# Nanobody side chains at the surface of a phage tail assembly protein

The target is a phage tail assembly protein from Acetobacteraceae, possibly a single domain of it.

Target sequence: MTKKNVKVIKFDEIEVGGVKYDNVTVRKPTFGEKYLPQKKFKTTPPSPEEFLDYQIQLACKITDLPVEVFMQLESNVGEEIIDFLN

Starting nanobody, numbered sequentially along the chain: QVQLQESGGGLVQAGGSLRLSCAVSGSVSSIKFVDWYRQAPGKQRELVASLLLGVILGYADSVKGRFTITRDNAKNTVYLQMNSLKPEDTAVYYCHAGTVLEYIRGPGAGYWGQGTQVTVSS

Predicted starting complex, target first:
């Protein structure tokens, strides 16, 4: 039985720095992980660009993916990760 | 699959108050932001107030201290309380809502209501 707090997402292999990636485990962020970085927004509400940057940083923190790997994901995979976190 | 319906507009004298409602129906759990926009005749649509992720509140400088965005989760409704109204607040007011990704894509994404007219007489 899959826990509601965790999702495994598979994707086509990406290699960065000799390391291969083809799946990721996504957990739900803690309150602090989600909320504290929001205090750094330059505007309230944040611009779309700033909000995207926040979502990418959160996603990489939760998944432990290097940003370079995350940015190479097919868009539907990255979107699935972001949807799970929110 | 989401519908937005604004209500509460009307004619009011300067200095008066109105409360607008944005009722959200359909797949309401997917909605992660609700914004109020307004558009005066001959002008571009402008952001008035924003509620993002239930906790991030934003207001245009022209309405700070006079307008307040709130929500009632039990009714799936977001409100815009407008106090100390000025003739310059005359516009059609729209709610705009969507997912996190629709927020990121900008105003061309997500869902829009039909609008409610607010007219402030001097």
């Amino acid at each position: 039985m899959t826990k509601k707090n965790v999702k495994v997402i598979k994707f086509d292999e990406i290699e960065v720095g000799g390391v291969k990636y083809d799946n990721v485990t996504v957990r739900k962020p803690t309150f602090g992980e989600k909320y504290l970085p929001q205090k750094k927004f330059k505007t309230t509400p944040p611009s779309p660009e700033e909000f995207l940057d926040y979502q990418i940083q959160l996603a990489c923190k939760i998944t432990d993916l290097p940003v370079e790997v995350f940015m190479q994901l097919e868009s539907n995979v990255g979107e699935e990760i972001i949807d799970f976190l929110n | 699959q989401v519908q937005l319906q604004e209500s509460g507009g009307g004619l009011v004298q300067a200095g008066g108050s109105l409360r607008l409602s944005c009722a959200v129906s359909g797949s309401v759990s997917s909605i992660k932001f609700v914004d109020w926009y307004r558009q005066a005749p001959g002008k571009q649509r402008e952001l008035v107030a924003s509620l993002l992720l239930g906790v991030i509140l934003g207001y245009a400088d022209s309405v700070k201290g006079r307008f307040t965005i709130t929500r009632d989760n039990a009714k799936n409704t977001v409100y815009l309380q407008m106090n100390s109204l000025k003739p310059e607040d005359t516009a059609v007011y729209y709610c705009h809502a969507g997912t996190v990704l629709e927020y990121i894509r900008g105003p061309g994404a997500g869902y829009w209501g039909q609008g409610t007219q607010v007219t402030v007489s001097s």

All structures and outcomes here come from computational predictions of the interface, not from measurements.

## CDR2 and nearby contacts

Step 1 puts tyrosine in place of the binder's Leu53, a CDR2 residue resting against the target's Phe51. The variant is predicted to bind far worse than the parent, the best design so far. No reliable complex emerges, so contacts cannot explain the loss. Leu53 stays.

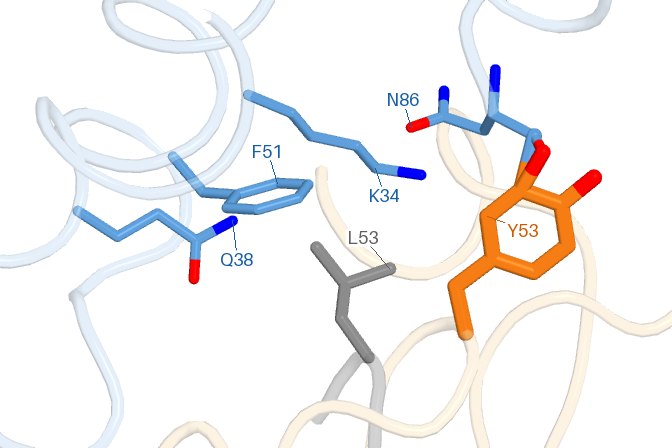
Tyrosine in place of Leu53 near target Lys34, Gln38, Phe51 and Asn86, with the old side chain gray, the new one orange and target residues blue. Throughout, dashed lines are the polar contacts of just the one model drawn; the text goes by what most predictions agree on, which may be fewer bonds.

Step 2 tries leucine in place of the binder's Ile56, which touches target Gln38 and Phe41 from CDR2. Predicted binding is essentially unchanged. Leucine keeps both contacts and adds target Thr44, while binder Leu52 reaches target Pro45. The two similarly hydrophobic isomers seem interchangeable here, and the parent is retained.

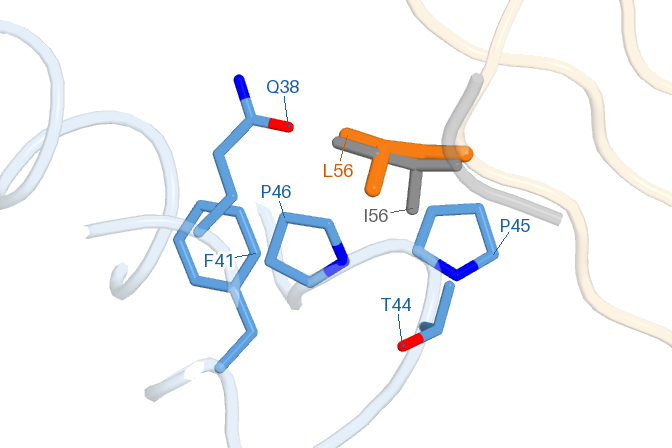
Leucine in place of Ile56, beside target Gln38, Phe41 and Thr44.

Step 3 combines phenylalanine in place of the binder's Leu53, next to target Phe51, with threonine in place of its Val100, a CDR3 residue touching target Phe51, Gln55 and Asn86. The pair is predicted to diminish binding sharply. The binder's placement becomes uncertain, and neither the larger ring nor the added hydroxyl can be blamed alone. Both swaps are dropped.

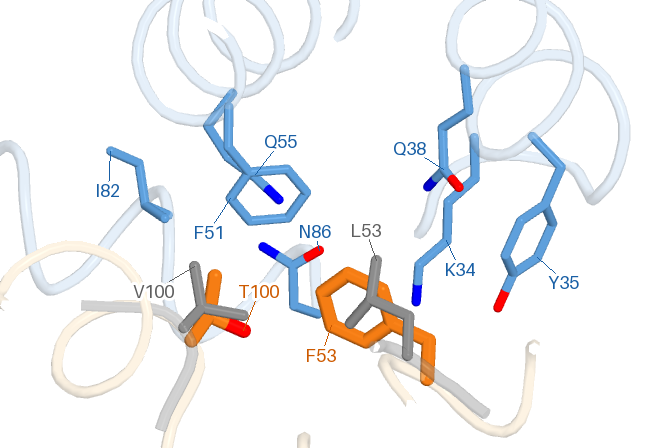
Phenylalanine in place of Leu53 and threonine in place of Val100, near target Phe51, Gln55 and Asn86.

Step 4 places aspartate at the binder's Val55, which leans on target Tyr35 from CDR2. This design is predicted to bind better and becomes the parent. Asp55 forms a hydrogen bond with Tyr35, suggesting that a polar partner suits this tyrosine better than a small nonpolar one.

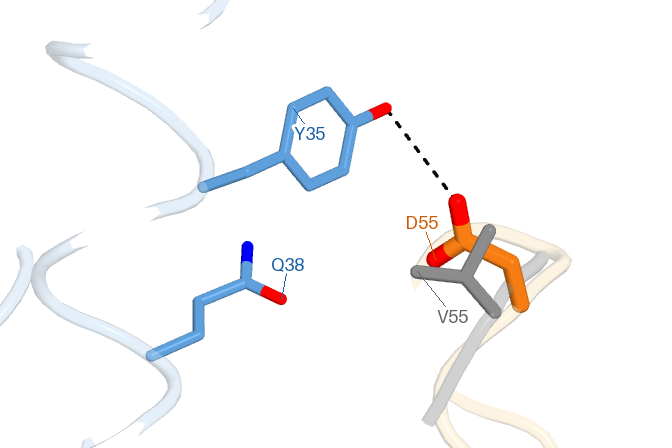
Aspartate in place of Val55, with target Tyr35 and Gln38.

Step 5 makes two CDR2 swaps: leucine in place of Ile56, which in this parent touches target Gln38, and isoleucine in place of Leu57, which grazes target Thr44 and Pro45. Together they are predicted to boost binding, and both carry forward. Leu56 shifts to Thr44 and Pro45, Ile57 remains marginal, and binder Leu52 gains Pro45, although Asp55 loses its hydrogen bond. A closer fit to the target's proline-rich loop may be responsible, but neither swap is isolated in this parent.

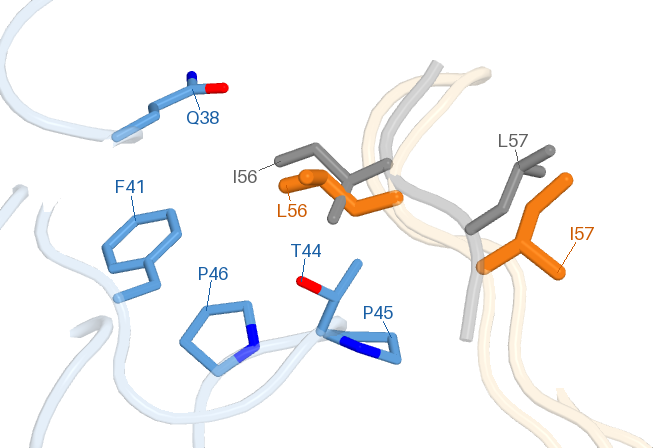
Leucine in place of Ile56 and isoleucine in place of Leu57, along target Gln38, Thr44 and Pro45.

## Around the target's Phe51

Step 6 tests methionine in place of the binder's Tyr103. This CDR3 tyrosine lies against target Phe51 and hydrogen-bonds to the backbone of target Pro46. Predicted binding is much worse, and the parent stands. There is no trustworthy arrangement to inspect, but methionine lacks both the ring and the hydroxyl that probably anchor this spot.

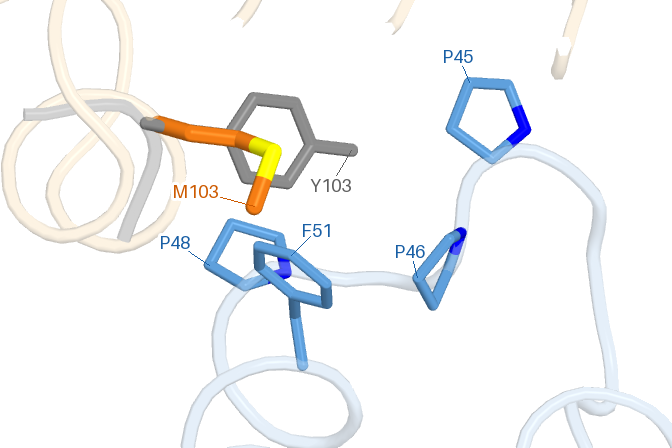
Methionine in place of Tyr103, laid onto the earlier design's pose near target Pro46 and Phe51.

Step 7 introduces histidine in place of the binder's Leu53, still in contact with target Phe51. The swap is predicted to diminish binding and is not kept. Histidine maintains that contact and adds a hydrogen bond to target Asn86. That bond may not repay the cost of partly burying a polar ring.

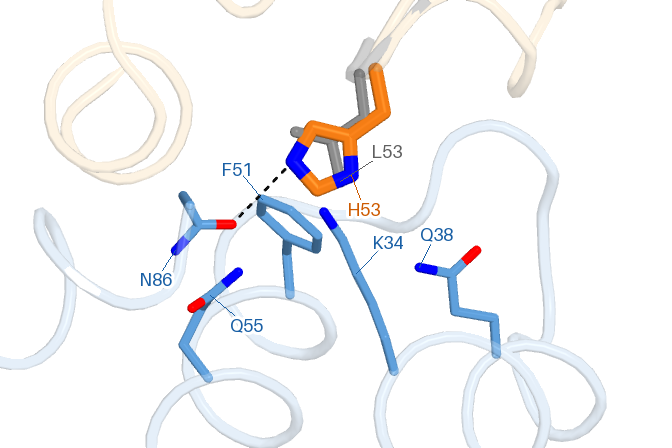
Histidine in place of Leu53, near target Phe51 and Asn86.

Step 8 sets phenylalanine in place of the binder's Leu52, a CDR2 residue nestled against target Pro45, Pro46 and Phe51. The result is predicted to bind far worse, so leucine remains. The ring touches the same residues, but binder Leu56 loses Pro45, perhaps because the extra bulk pushes the surfaces apart.

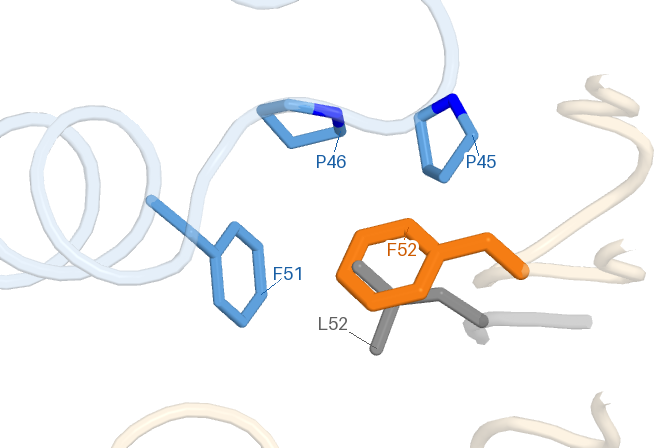
Phenylalanine in place of Leu52, among target Pro45, Pro46 and Phe51.

Step 9 uses aspartate in place of the binder's Tyr103, the partner of target Phe51 and the Pro46 backbone. Binding is predicted to diminish greatly, and tyrosine stays. The modelled complex is unreliable, though chemistry suggests a cause: a short, charged side chain covers Phe51 poorly and cannot donate a hydrogen bond to a backbone carbonyl.

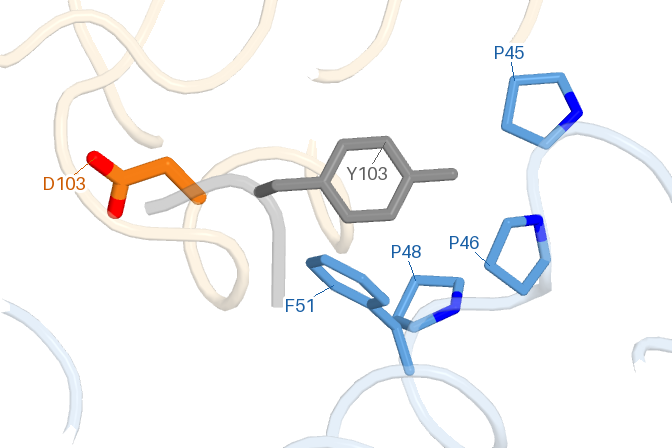
Aspartate in place of Tyr103, laid onto the earlier design's pose near target Pro46 and Phe51.

Step 10 returns to tyrosine in place of the binder's Leu53, against target Phe51, now with Asp55, Leu56 and Ile57 present. The variant is predicted to bind better and becomes the parent. Tyr53 contacts target Lys34, Gln38 and Phe51 and hydrogen-bonds to Gln55 and Asn86, while binder Leu56 gains target Phe41. Tyrosine probably offers more nonpolar surface than histidine while reaching more polar partners. The reversal from step 1 suggests that the neighboring CDR2 swaps help accommodate it, though how is unclear.

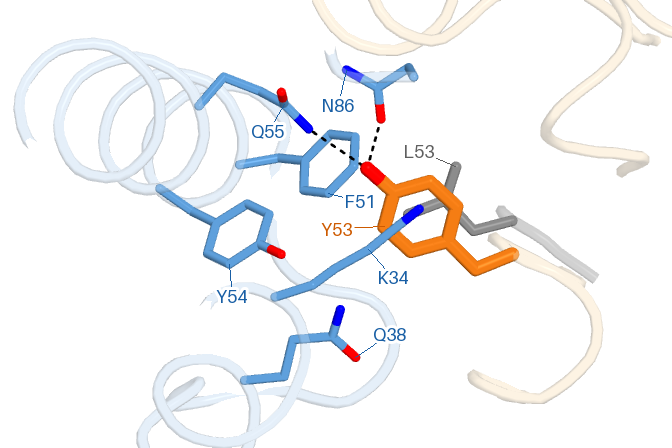
Tyrosine in place of Leu53, among target Lys34, Gln38, Phe51, Gln55 and Asn86.

Step 11 puts phenylalanine in place of the binder's Ile104, which meets the target's Phe51 and Leu52 from CDR3. This is predicted to diminish binding severely, and Ile104 is retained. Both contacts persist, and binder Tyr103 even gains target Pro48. The contacts do not explain the loss, though a rigid ring may fit less comfortably.

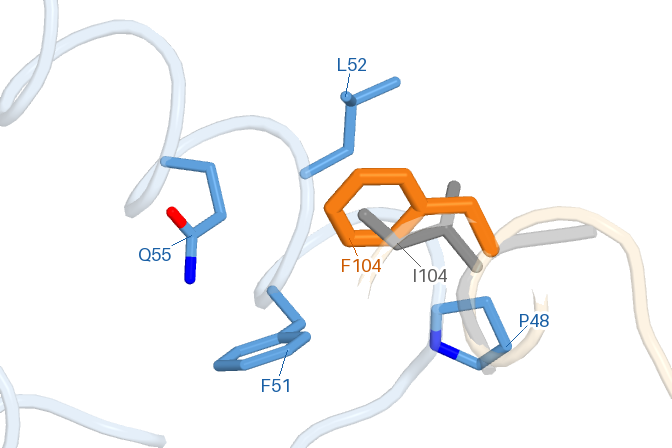
Phenylalanine in place of Ile104, beside the target's Pro48, Phe51 and Leu52.

## Along the target's Pro45 loop

Step 12 tries methionine in place of the binder's Leu52, which touches target Pro45, Pro46 and Phe51. The design is predicted to bind much worse and is set aside. Methionine misses Pro46, and binder Tyr53 loses target Lys34. An unbranched, flexible chain apparently fills this space less well than leucine.

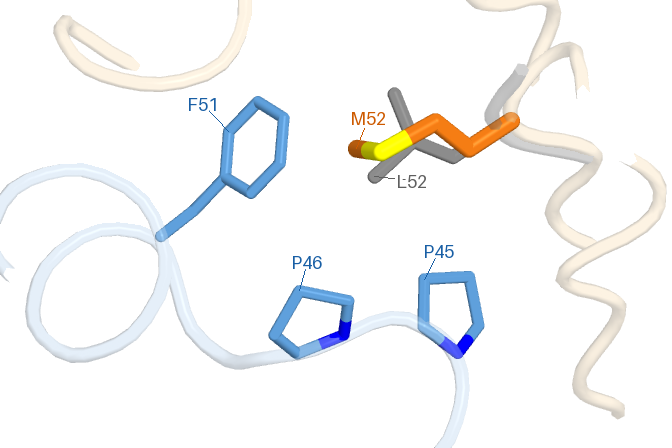
Methionine in place of Leu52, near target Pro45, Pro46 and Phe51.

Step 13 revisits phenylalanine in place of the binder's Leu52, against the same prolines and Phe51, now beside Tyr53. It is again predicted to bind far worse, leaving the parent unchanged. As in step 8, the ring keeps leucine's partners while binder Leu56 loses target Pro45. Shape seems to matter more here than hydrophobicity alone.

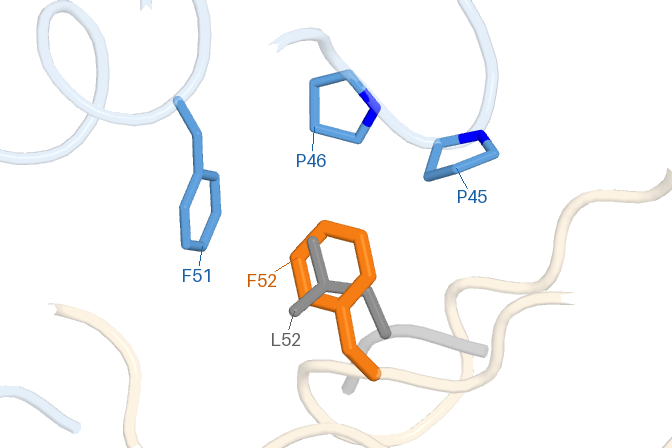
Phenylalanine in place of Leu52, shown with target Pro45, Pro46 and Phe51.

Step 14 brings phenylalanine in place of the binder's Leu56, which lies along target Phe41, Thr44 and Pro45. The swap is predicted to diminish binding greatly and is discarded. The ring gains target Gln38 and Pro46 but leaves Thr44, and binder Tyr53 loses target Lys34. Its bulk may disturb how CDR2 sits.

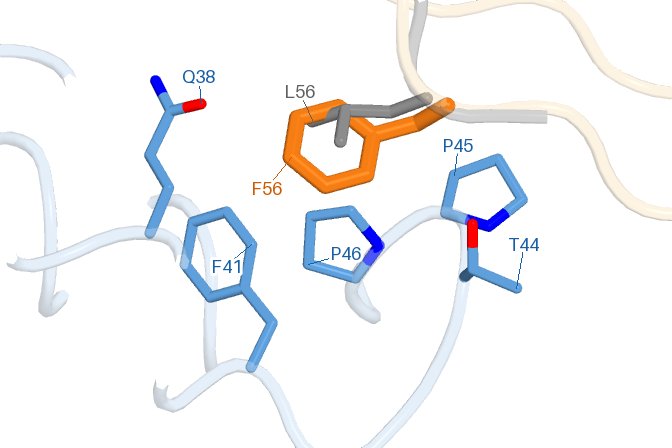
Phenylalanine in place of Leu56, among target Gln38, Phe41, Pro45 and Pro46.

Step 15 tests tryptophan in place of the binder's Tyr103, which touches target Phe51 and bonds to the Pro46 backbone. This variant is predicted to bind worse, so Tyr103 stays. Tryptophan spreads over target Pro45, Ser47, Pro48 and Phe51, but the hydrogen bond disappears and binder Ser50 loses Pro45. Its smaller penalty than methionine or aspartate, albeit in a later parent, suggests that a ring does part of the job and the hydroxyl adds to it.

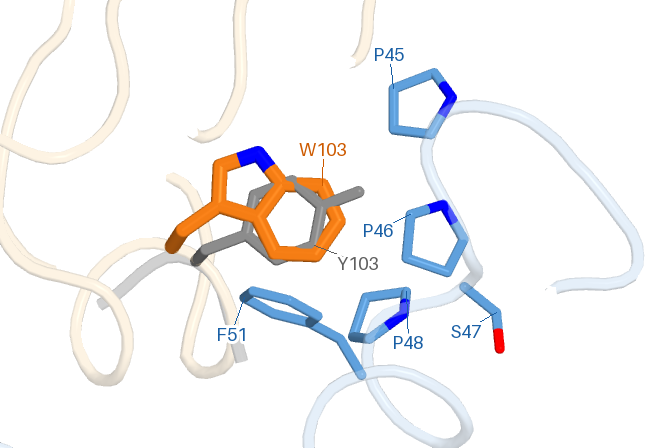
Tryptophan in place of Tyr103, near target Pro45, Pro46, Ser47, Pro48 and Phe51.

Step 16 puts valine in place of the binder's Ile57, which only brushes target Thr44 and Pro45. Predicted binding holds about level, and the parent is kept. Valine is just as peripheral, which probably makes the missing carbon unimportant.

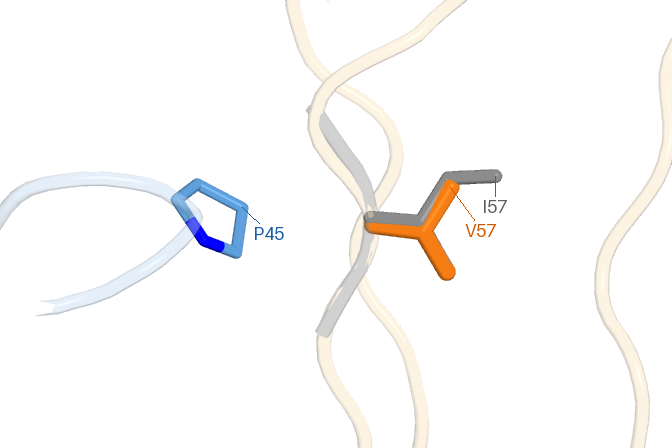
Valine in place of Ile57, near target Pro45.

## The whole interface

The best design comes from step 10. It carries Tyr53, Asp55, Leu56 and Ile57, has a confidently modelled interface, and is predicted to bind far better than the starting nanobody.

Final sequence: QVQLQESGGGLVQAGGSLRLSCAVSGSVSSIKFVDWYRQAPGKQRELVASLLYGDLIGYADSVKGRFTITRDNAKNTVYLQMNSLKPEDTAVYYCHAGTVLEYIRGPGAGYWGQGTQVTVSS

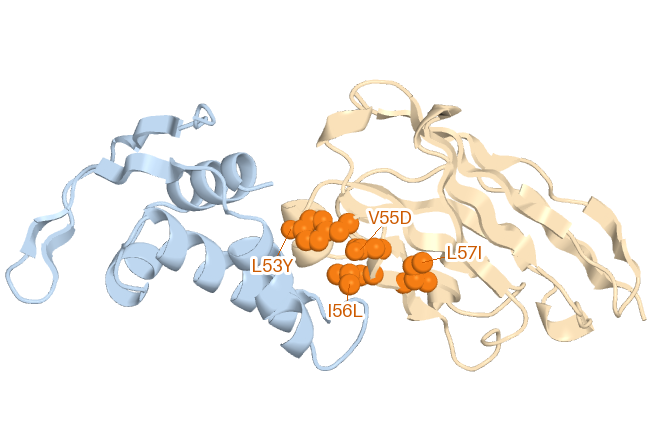
The whole final complex, with the target pale blue, the binder pale orange and side chains that differ from the start as orange spheres.

The predictions favor a binder that surrounds the target's Phe51 and follows its loop from Phe41 to Pro46. On the binder, that means leucine at 52 and 56, isoleucine at 104, and tyrosine at 103, offering a ring to Phe51 and a hydrogen bond to the Pro46 backbone. Tyrosine at 53 links Phe51 with target Gln55 and Asn86, but is favored only with the revised CDR2. Aspartate is preferred to valine at binder position 55, although its hydrogen bond does not persist, and position 57 accepts isoleucine or valine.

In the final model, binder Val100 also touches target Phe51 and Ser50 meets target Pro45. Binder Leu101 rests against target Glu79 and Ile82, Lys32 bonds to the target's Asn86 backbone, and Arg105 forms a salt bridge with Glu79. None of these was tested alone.

The predictions disfavor phenylalanine at binder positions 52, 56 and 104, methionine at 52, histidine at 53, and every replacement tried for Tyr103. On this target they reward a matching shape and well-placed hydrogen bonds over added bulk.